Researcher: The target is a DUF3969 family protein from Klebsiella.

Target sequence: MIHLIIEDRENALNYIPLIRRHLPHLAINAIKHNLNTSGYVTSFDEDKICDDILEEQSPIGDFLNLIKTLQNSGAQIKFIEQTDEESGDELPLNQLLNYVERAREIANQIERENELIIRG

Starting binder: SRPRVTRRTALRLFREFLAENPGASEAETILEVRLRLARENGAFDPDDPYVIYRVTFYVLLFRSFLENQ

This is the structural model for those sequences.
């Protein structure tokens, strides 16, 4: 699991409209509570990175759009990668982006190989 | 819905197979990881397109990390 955290807690409530736009199923009071207590916004399941990754809309694409929107609005964000029950480690954004780019490359490789088989 | 092929399970099976077969080809590795997944969890069908795609994806990903290390 990759946890998205807003670090600038004094301004965190200003980001609620942006968070609601990307995560419209979350109740406003739940967002406020999480931002006031820990800065937690949402979690992303890394096992979903390859889901629909070549489509116009994908789970990872929506997560990256939220990240980009928050950064463009001046939010100080961090990511916690948690595997198992262990305490999570900070994940730099560039490592997340590198992983996603490699995942796209591999998905394209699989799609290209399937295309060659069909056209044979 | 079908059970998910997780990154953790795929990585463990990948490492176990390569430790036993260090010169294995990409195609051999994809096939064996699919077969081992199905053996340890009968809910997985090794010929399900979902299983094939996700195992192929993870094997290619892990091999790319080995080549870049």
């Amino acid at each position: 699991m990759i946890h998205l955290i807003i670090e600038d807690r004094e301004n965190a409530l200003n980001y609620i409209p942006l968070i609601r736009r990307h995560l419209p199923h979350l109740a406003i009071n739940a967002i406020k509570h999480n931002l006031n207590t820990s800065g937690y916004v949402t979690s992303f399941d890394e096992d979903k990175i390859c889901d629909d990754i070549l489509e116009e809309q994908s789970p990872i694409g929506d997560f990256l759009n939220l990240i980009k929107t928050l950064q463009n609005s001046g939010a100080q964000i961090k990511f916690i990668e948690q595997t198992d029950e262990e305490s999570g480690d900070e994940l730099p954004l560039n490592q997340l982006l590198n992983y996603v780019e490699r995942a796209r490359e591999i998905a394209n490789q699989i799609e290209r190989e399937n295309e060659l088989i069909i056209r044979g | 819905s079908r059970p998910r092929v997780t990154r953790r399970t795929a990585l463990r099976l990948f490492r176990e197979f390569l430790a036993e077969n260090p010169g294995a080809s990409e195609a051999e590795t994809i096939l064996e990881v699919r077969l081992r997944l199905a053996r340890e969890n009968g809910a997985f069908d090794p010929d399900d397109p979902y299983v094939i795609y996700r195992v192929t994806f993870y094997v290619l990903l892990f091999r790319s990390f080995l080549e870049n290390q």

Modeller: Every structure and every verdict on binding here is computed, not measured.

Researcher: The first design changes the binder's R to F at position 7 and F to Y at 57. R7 makes a backbone hydrogen bond with target D47, while F57, in helix 3, rests against target C50, A103 and I106.

Modeller: Predicted binding is reduced, so the starting binder remains the working design. Both replacements keep those contacts, but binder R8 loses its salt bridge to target D84. A hydroxyl may suit that nonpolar patch poorly, though either change could be responsible.

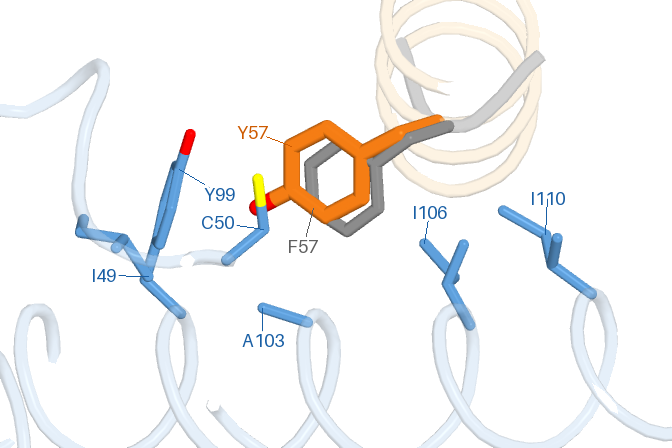
F to Y at position 57 near target C50, A103 and I106, with the old side chain gray, the new orange and target residues blue. In every panel, a dashed line is a polar contact in that particular model; the discussion ignores those that don't recur across predictions.

Researcher: What about R to Y at position 4 and R to N at 7? Loop residue R4 pairs with target D45 but sits near the like-charged K48.

Modeller: Predicted binding is essentially unchanged, and neither is kept. Y4 hydrogen-bonds to target D51 and the D47 backbone, perhaps offsetting the lost salt bridge. N7 preserves the backbone bond.

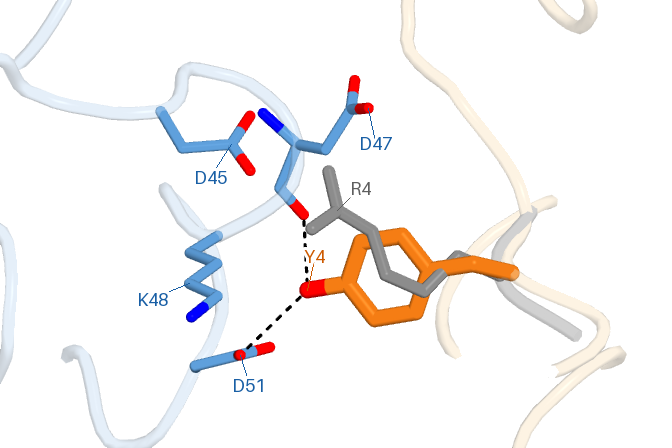
R to Y at position 4, with target D45, D47, K48 and D51.

Researcher: And F to E at position 57 with L to F at 60? Both old residues touch target I106, and L60 also reaches I110.

Modeller: The calculation strongly disfavors this and finds no reliable binding arrangement. Burying a charge against nonpolar residues is a plausible cause, though the larger F60 may contribute.

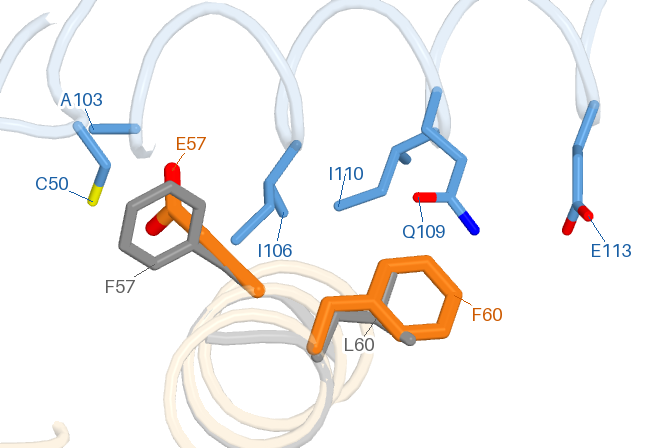
F to E at position 57 and L to F at 60, overlaid on the earlier pose by target C50, I106 and I110.

Researcher: Suppose the only change is F to L at position 57, replacing the ring against target C50, A103 and I106.

Modeller: Predicted binding is improved, making this the working design. L57 touches target C50, I106 and A107, and binder R4 gains a salt bridge to target D51. Leucine keeps the site hydrophobic and may let its neighbors settle differently.

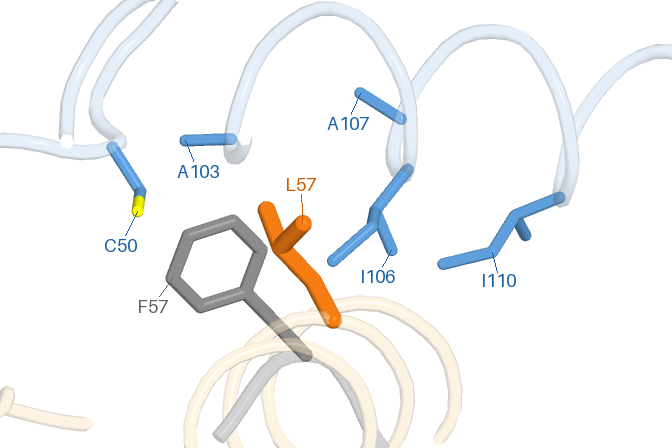
F to L at position 57, with target C50, A103, I106 and A107.

Researcher: Next come R to Q at position 8 and L to F at 57. R8 now has a backbone bond with target D47, and L57 sits against target C50, I106 and A107.

Modeller: This is disfavored by the calculation and dropped. Q8 finds no lasting partner, F57 regains target A103, and binder R4 loses target D51. Weaker ties to the acidic loop may be the cost.

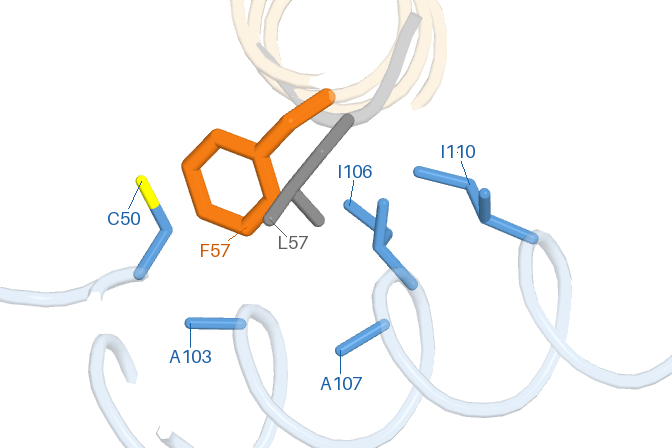
L to F at position 57, with target C50, A103, I106 and I110.

Researcher: What if L to F at position 57, on that same patch, accompanies R to K at 54? R54, in helix 3, forms a salt bridge with target D51.

Modeller: The calculation favors it, and it becomes the working design. K54 keeps the bridge, touches target C50 and bonds to the D47 backbone. The binder shifts, so its Y50 hydrogen-bonds to target D51 and its Y53 to the target C50 backbone. Only K54 now differs from the start, so the slimmer lysine probably permits this fit.

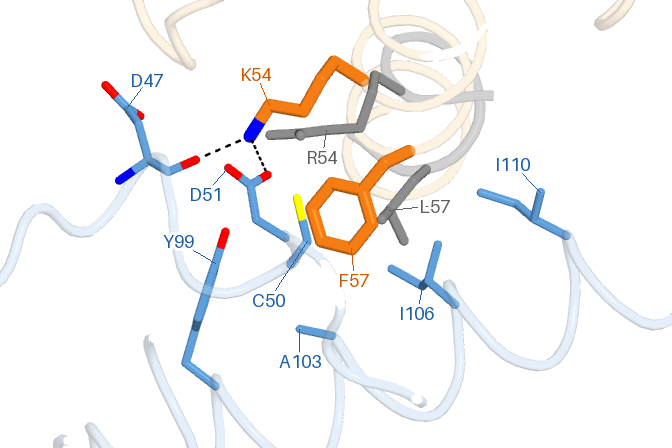
L to F at position 57 and R to K at 54, with target D47, C50, D51 and I106.

Researcher: How about R to K at position 7 and L to Q at 60? R7 has its backbone bond with target D47, and L60 lies along target I106, Q109 and I110.

Modeller: Predicted binding is sharply reduced. K7 adds salt bridges to target E46 and E81, but Q60 retains only I106, and binder Y50 leaves target D51. Those losses seem to outweigh the new charge pairs.

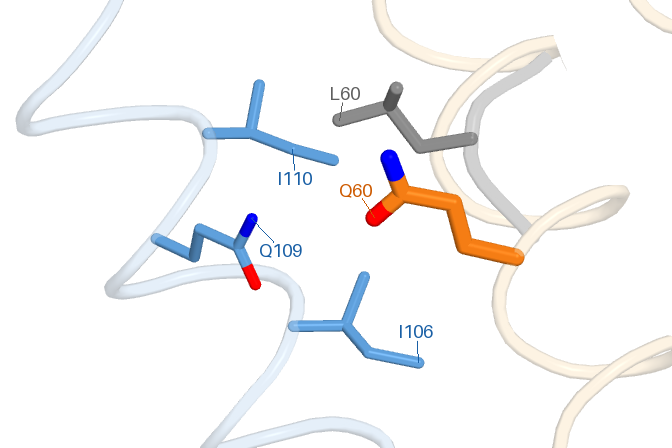
L to Q at position 60, with target I106, Q109 and I110.

Researcher: Consider E to I at position 26 and L to F at 61. E26, in helix 2, is near the like-charged target E113, while L61 contacts target Y99 and I106.

Modeller: The pair is disfavored by the calculation. I26 removes the repulsion without finding a partner, and F61 trades target I106 for R102. The ring may fit less well, but the effects are not separated.

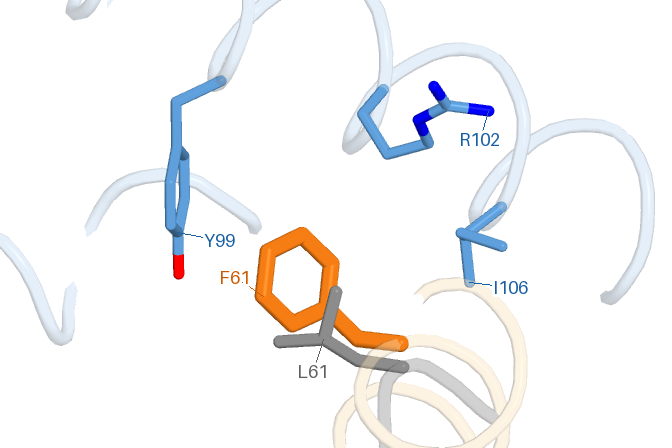
L to F at position 61, with target Y99, R102 and I106.

Researcher: And R to Q at position 8 with T to V at 56? Here R8 pairs with target D84, and T56 touches target I110.

Modeller: Predicted binding is greatly reduced. The binder docks differently, with V56 against target A103 and I106 and Q8 only grazing E86. Either change might have unsettled the earlier arrangement.

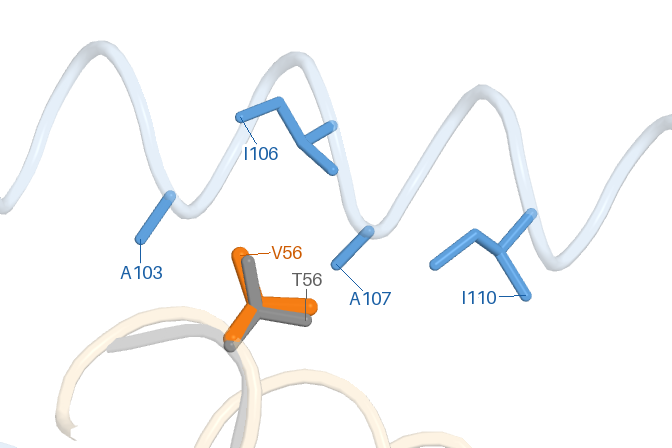
T to V at position 56, with the old binder overlaid on the new pose near target A103, I106 and I110.

Researcher: What about R to Y at position 2 and Y to R at 53? R2 has no regular partner, whereas Y53 contacts target C50 and I110 and bonds to the C50 backbone.

Modeller: The calculation strongly disfavors them. Neither new residue holds a contact, and binder Y50 loses target D51. Losing the tyrosine that spans the target's loop and helix is the likelier cause.

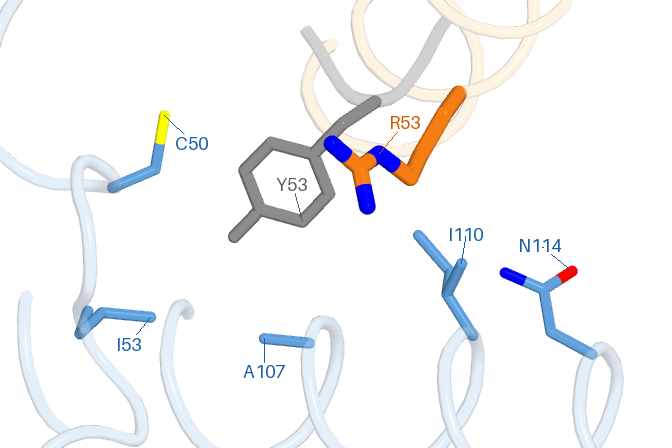
Y to R at position 53, with target C50, A107 and I110.

Researcher: Take R to N at position 4 and K to R at 54. R4 pairs with target D45 and D47, and K54 engages target D47, C50 and D51.

Modeller: Predicted binding is much reduced. R54 keeps the same partners, but N4 only brushes target D45 and binder Y50 no longer leans on target D51. Lost charge pairs and a bulkier residue 54 could both matter.

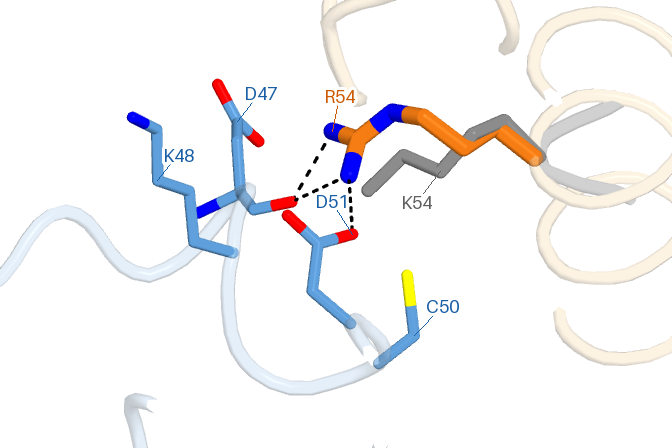
K to R at position 54, with target D47, C50 and D51.

Researcher: What if R to N at position 4, replacing those salt bridges, comes with Y to R at 50? Y50 rests on target D51 and hydrogen-bonds to it.

Modeller: This is heavily disfavored by the calculation. N4 hardly reaches target D47, and R50 scarcely meets D51 despite its opposite charge. The acidic loop seems to lose two anchors at once.

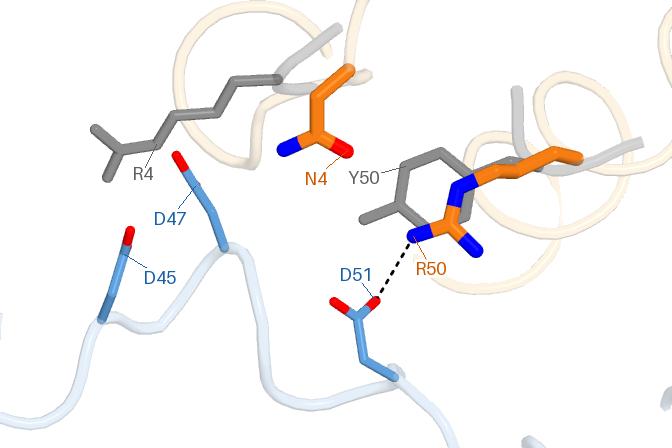
Y to R at position 50 and R to N at 4, with target D45, D47 and D51.

Researcher: And E to N at position 26, near target E113, with F to P at 57, against target C50, A103 and I106?

Modeller: Predicted binding is drastically reduced, with no trustworthy complex emerging. Proline probably distorts helix 3 as well as removing the ring, though it is not tested alone.

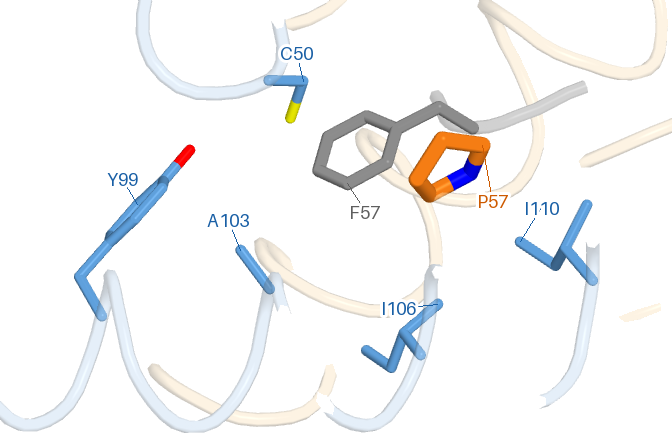
F to P at position 57, with target C50, A103 and I106.

Researcher: Next are T to M at position 6 and L to A at 60. T6 leans on target D47, and L60 on target I106, Q109 and I110.

Modeller: Predicted binding is about unchanged, so the working design stays. M6 and A60 only skim target D47 and I106, respectively. Apparently leucine's full bulk is dispensable here.

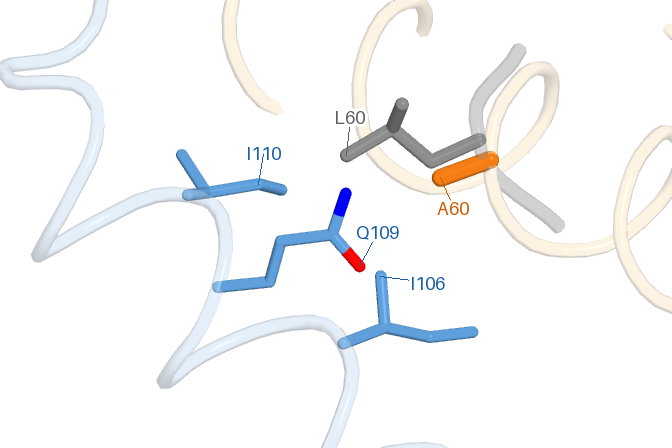
L to A at position 60, with target I106, Q109 and I110.

Researcher: What does L to Q at position 60 do alone, against those same three target residues?

Modeller: The calculation strongly disfavors it. Q60 keeps only target I106, and binder Y50 loses target D51. Since alanine is tolerated alongside M6, the trouble is probably a polar amide beside isoleucines rather than lost packing.

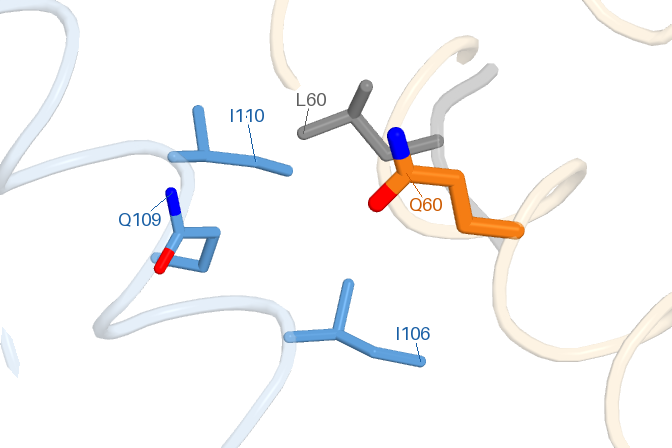
L to Q at position 60, beside target I106, Q109 and I110.

Researcher: And R to K at position 7 alone, where the backbone bond with target D47 forms?

Modeller: Predicted binding is sharply reduced here too. K7 keeps that bond and pairs with target E46 and E81, but binder Y50 and Y53 lose their hydrogen bonds. The new salt bridges may draw the binder out of position.

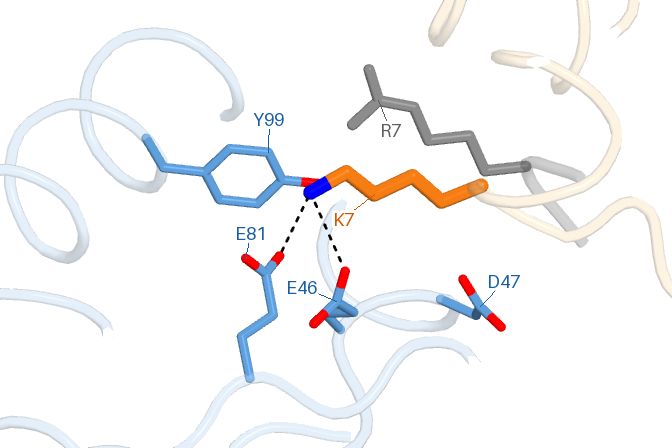
R to K at position 7, with target E46, D47 and E81.

Researcher: What about D to N at the binder's own position 47, a loop residue with no consistent target contact?

Modeller: Predicted binding is effectively unchanged, and the change is not kept. N47 also stays off the target, so this charge seems unimportant.

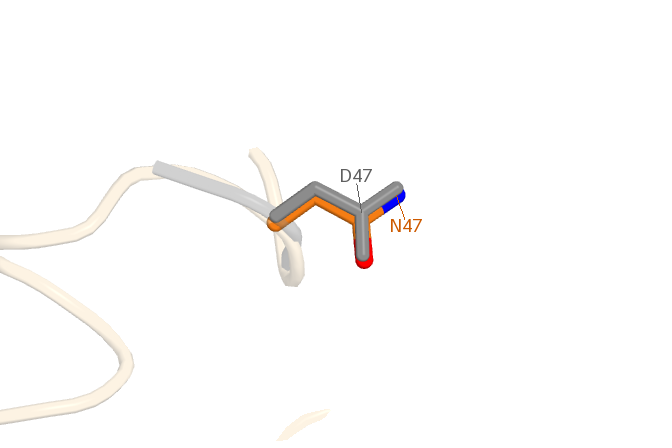
D to N at binder position 47, with no target residue close enough to draw.

Researcher: Consider R to N at position 4 with T to R at 6. R4 pairs with target D45 and D47, while T6 rests on D47.

Modeller: This is favored by the calculation and becomes the working design. R6 takes over both salt bridges, while N4 hydrogen-bonds to target D45 and touches K48. N4 appears in disfavored designs without R6, so relocating the charge probably works where simply removing it does not.

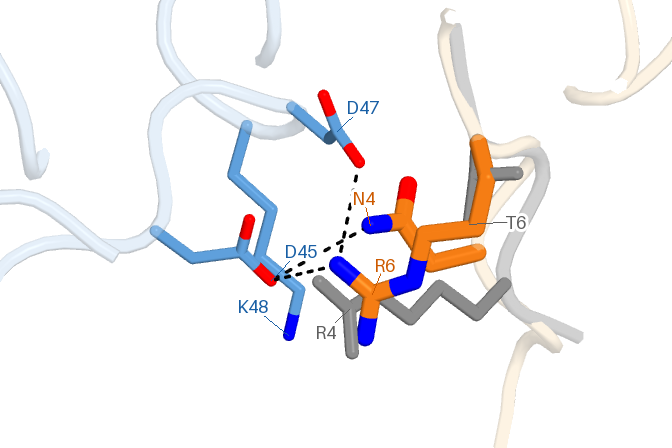
R to N at position 4 and T to R at 6, with target D45, D47 and K48.

Researcher: And Y to R at position 53 with K to E at 54? Both old residues touch target C50, with Y53 also on I110 and K54 paired with D51.

Modeller: Predicted binding is greatly reduced, and the pair is dropped. The binder shifts, and R53 touches target I110 and pairs with E111, but E54 has no stable partner. The acidic loop likely repels the glutamate.

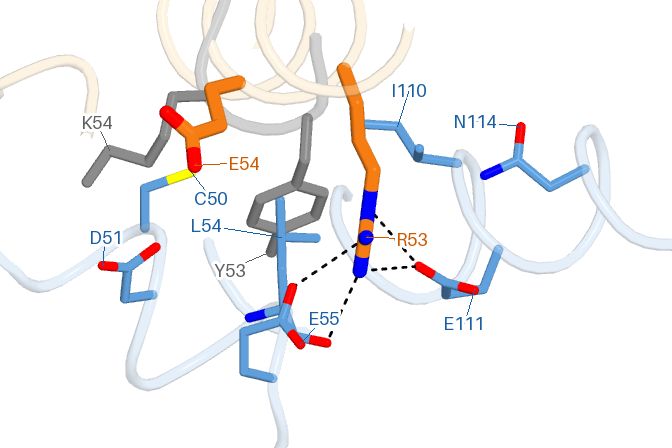
Y to R at position 53 and K to E at 54, with target C50, D51, I110 and E111.

Researcher: Which design is best overall?

Modeller: The one carrying N4, R6 and K54, which has a confidently modelled interface and predicted binding far above the start.

Final binder: SRPNVRRRTALRLFREFLAENPGASEAETILEVRLRLARENGAFDPDDPYVIYKVTFYVLLFRSFLENQ

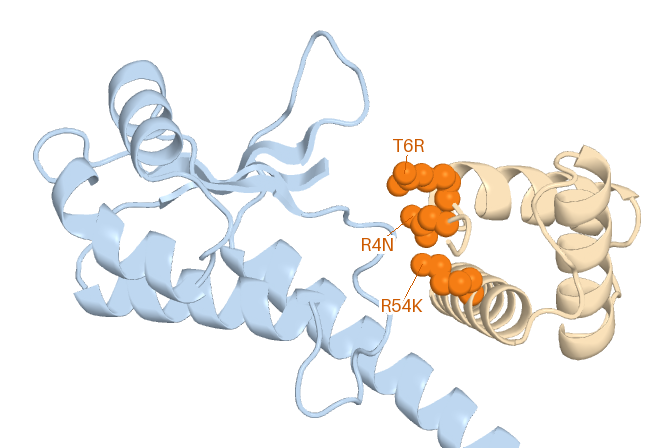
The final complex, with the target pale blue, the binder pale orange and side chains that differ from the start as orange spheres.

Researcher: What does this target want from a binder?

Modeller: At the target's acidic loop, the predictions favor binder R6 facing D45 and D47, with a neutral, polar N4 beside K48. They favor lysine at 54 for target D51, supported by tyrosines at 50 and 53 that both pack and hydrogen-bond. Against the target helix bearing Y99, A103, I106 and I110, they favor nonpolar side chains: phenylalanine or leucine at 57, and leucine at 60 and 61, though 60 may be smaller.

They disfavor glutamine at 60 and lysine at 7, each tested alone. Paired changes also argue against charge or proline at 57, acid at 54, and arginine at 50 or 53. An extra salt bridge does not appear worth displacing those tyrosines.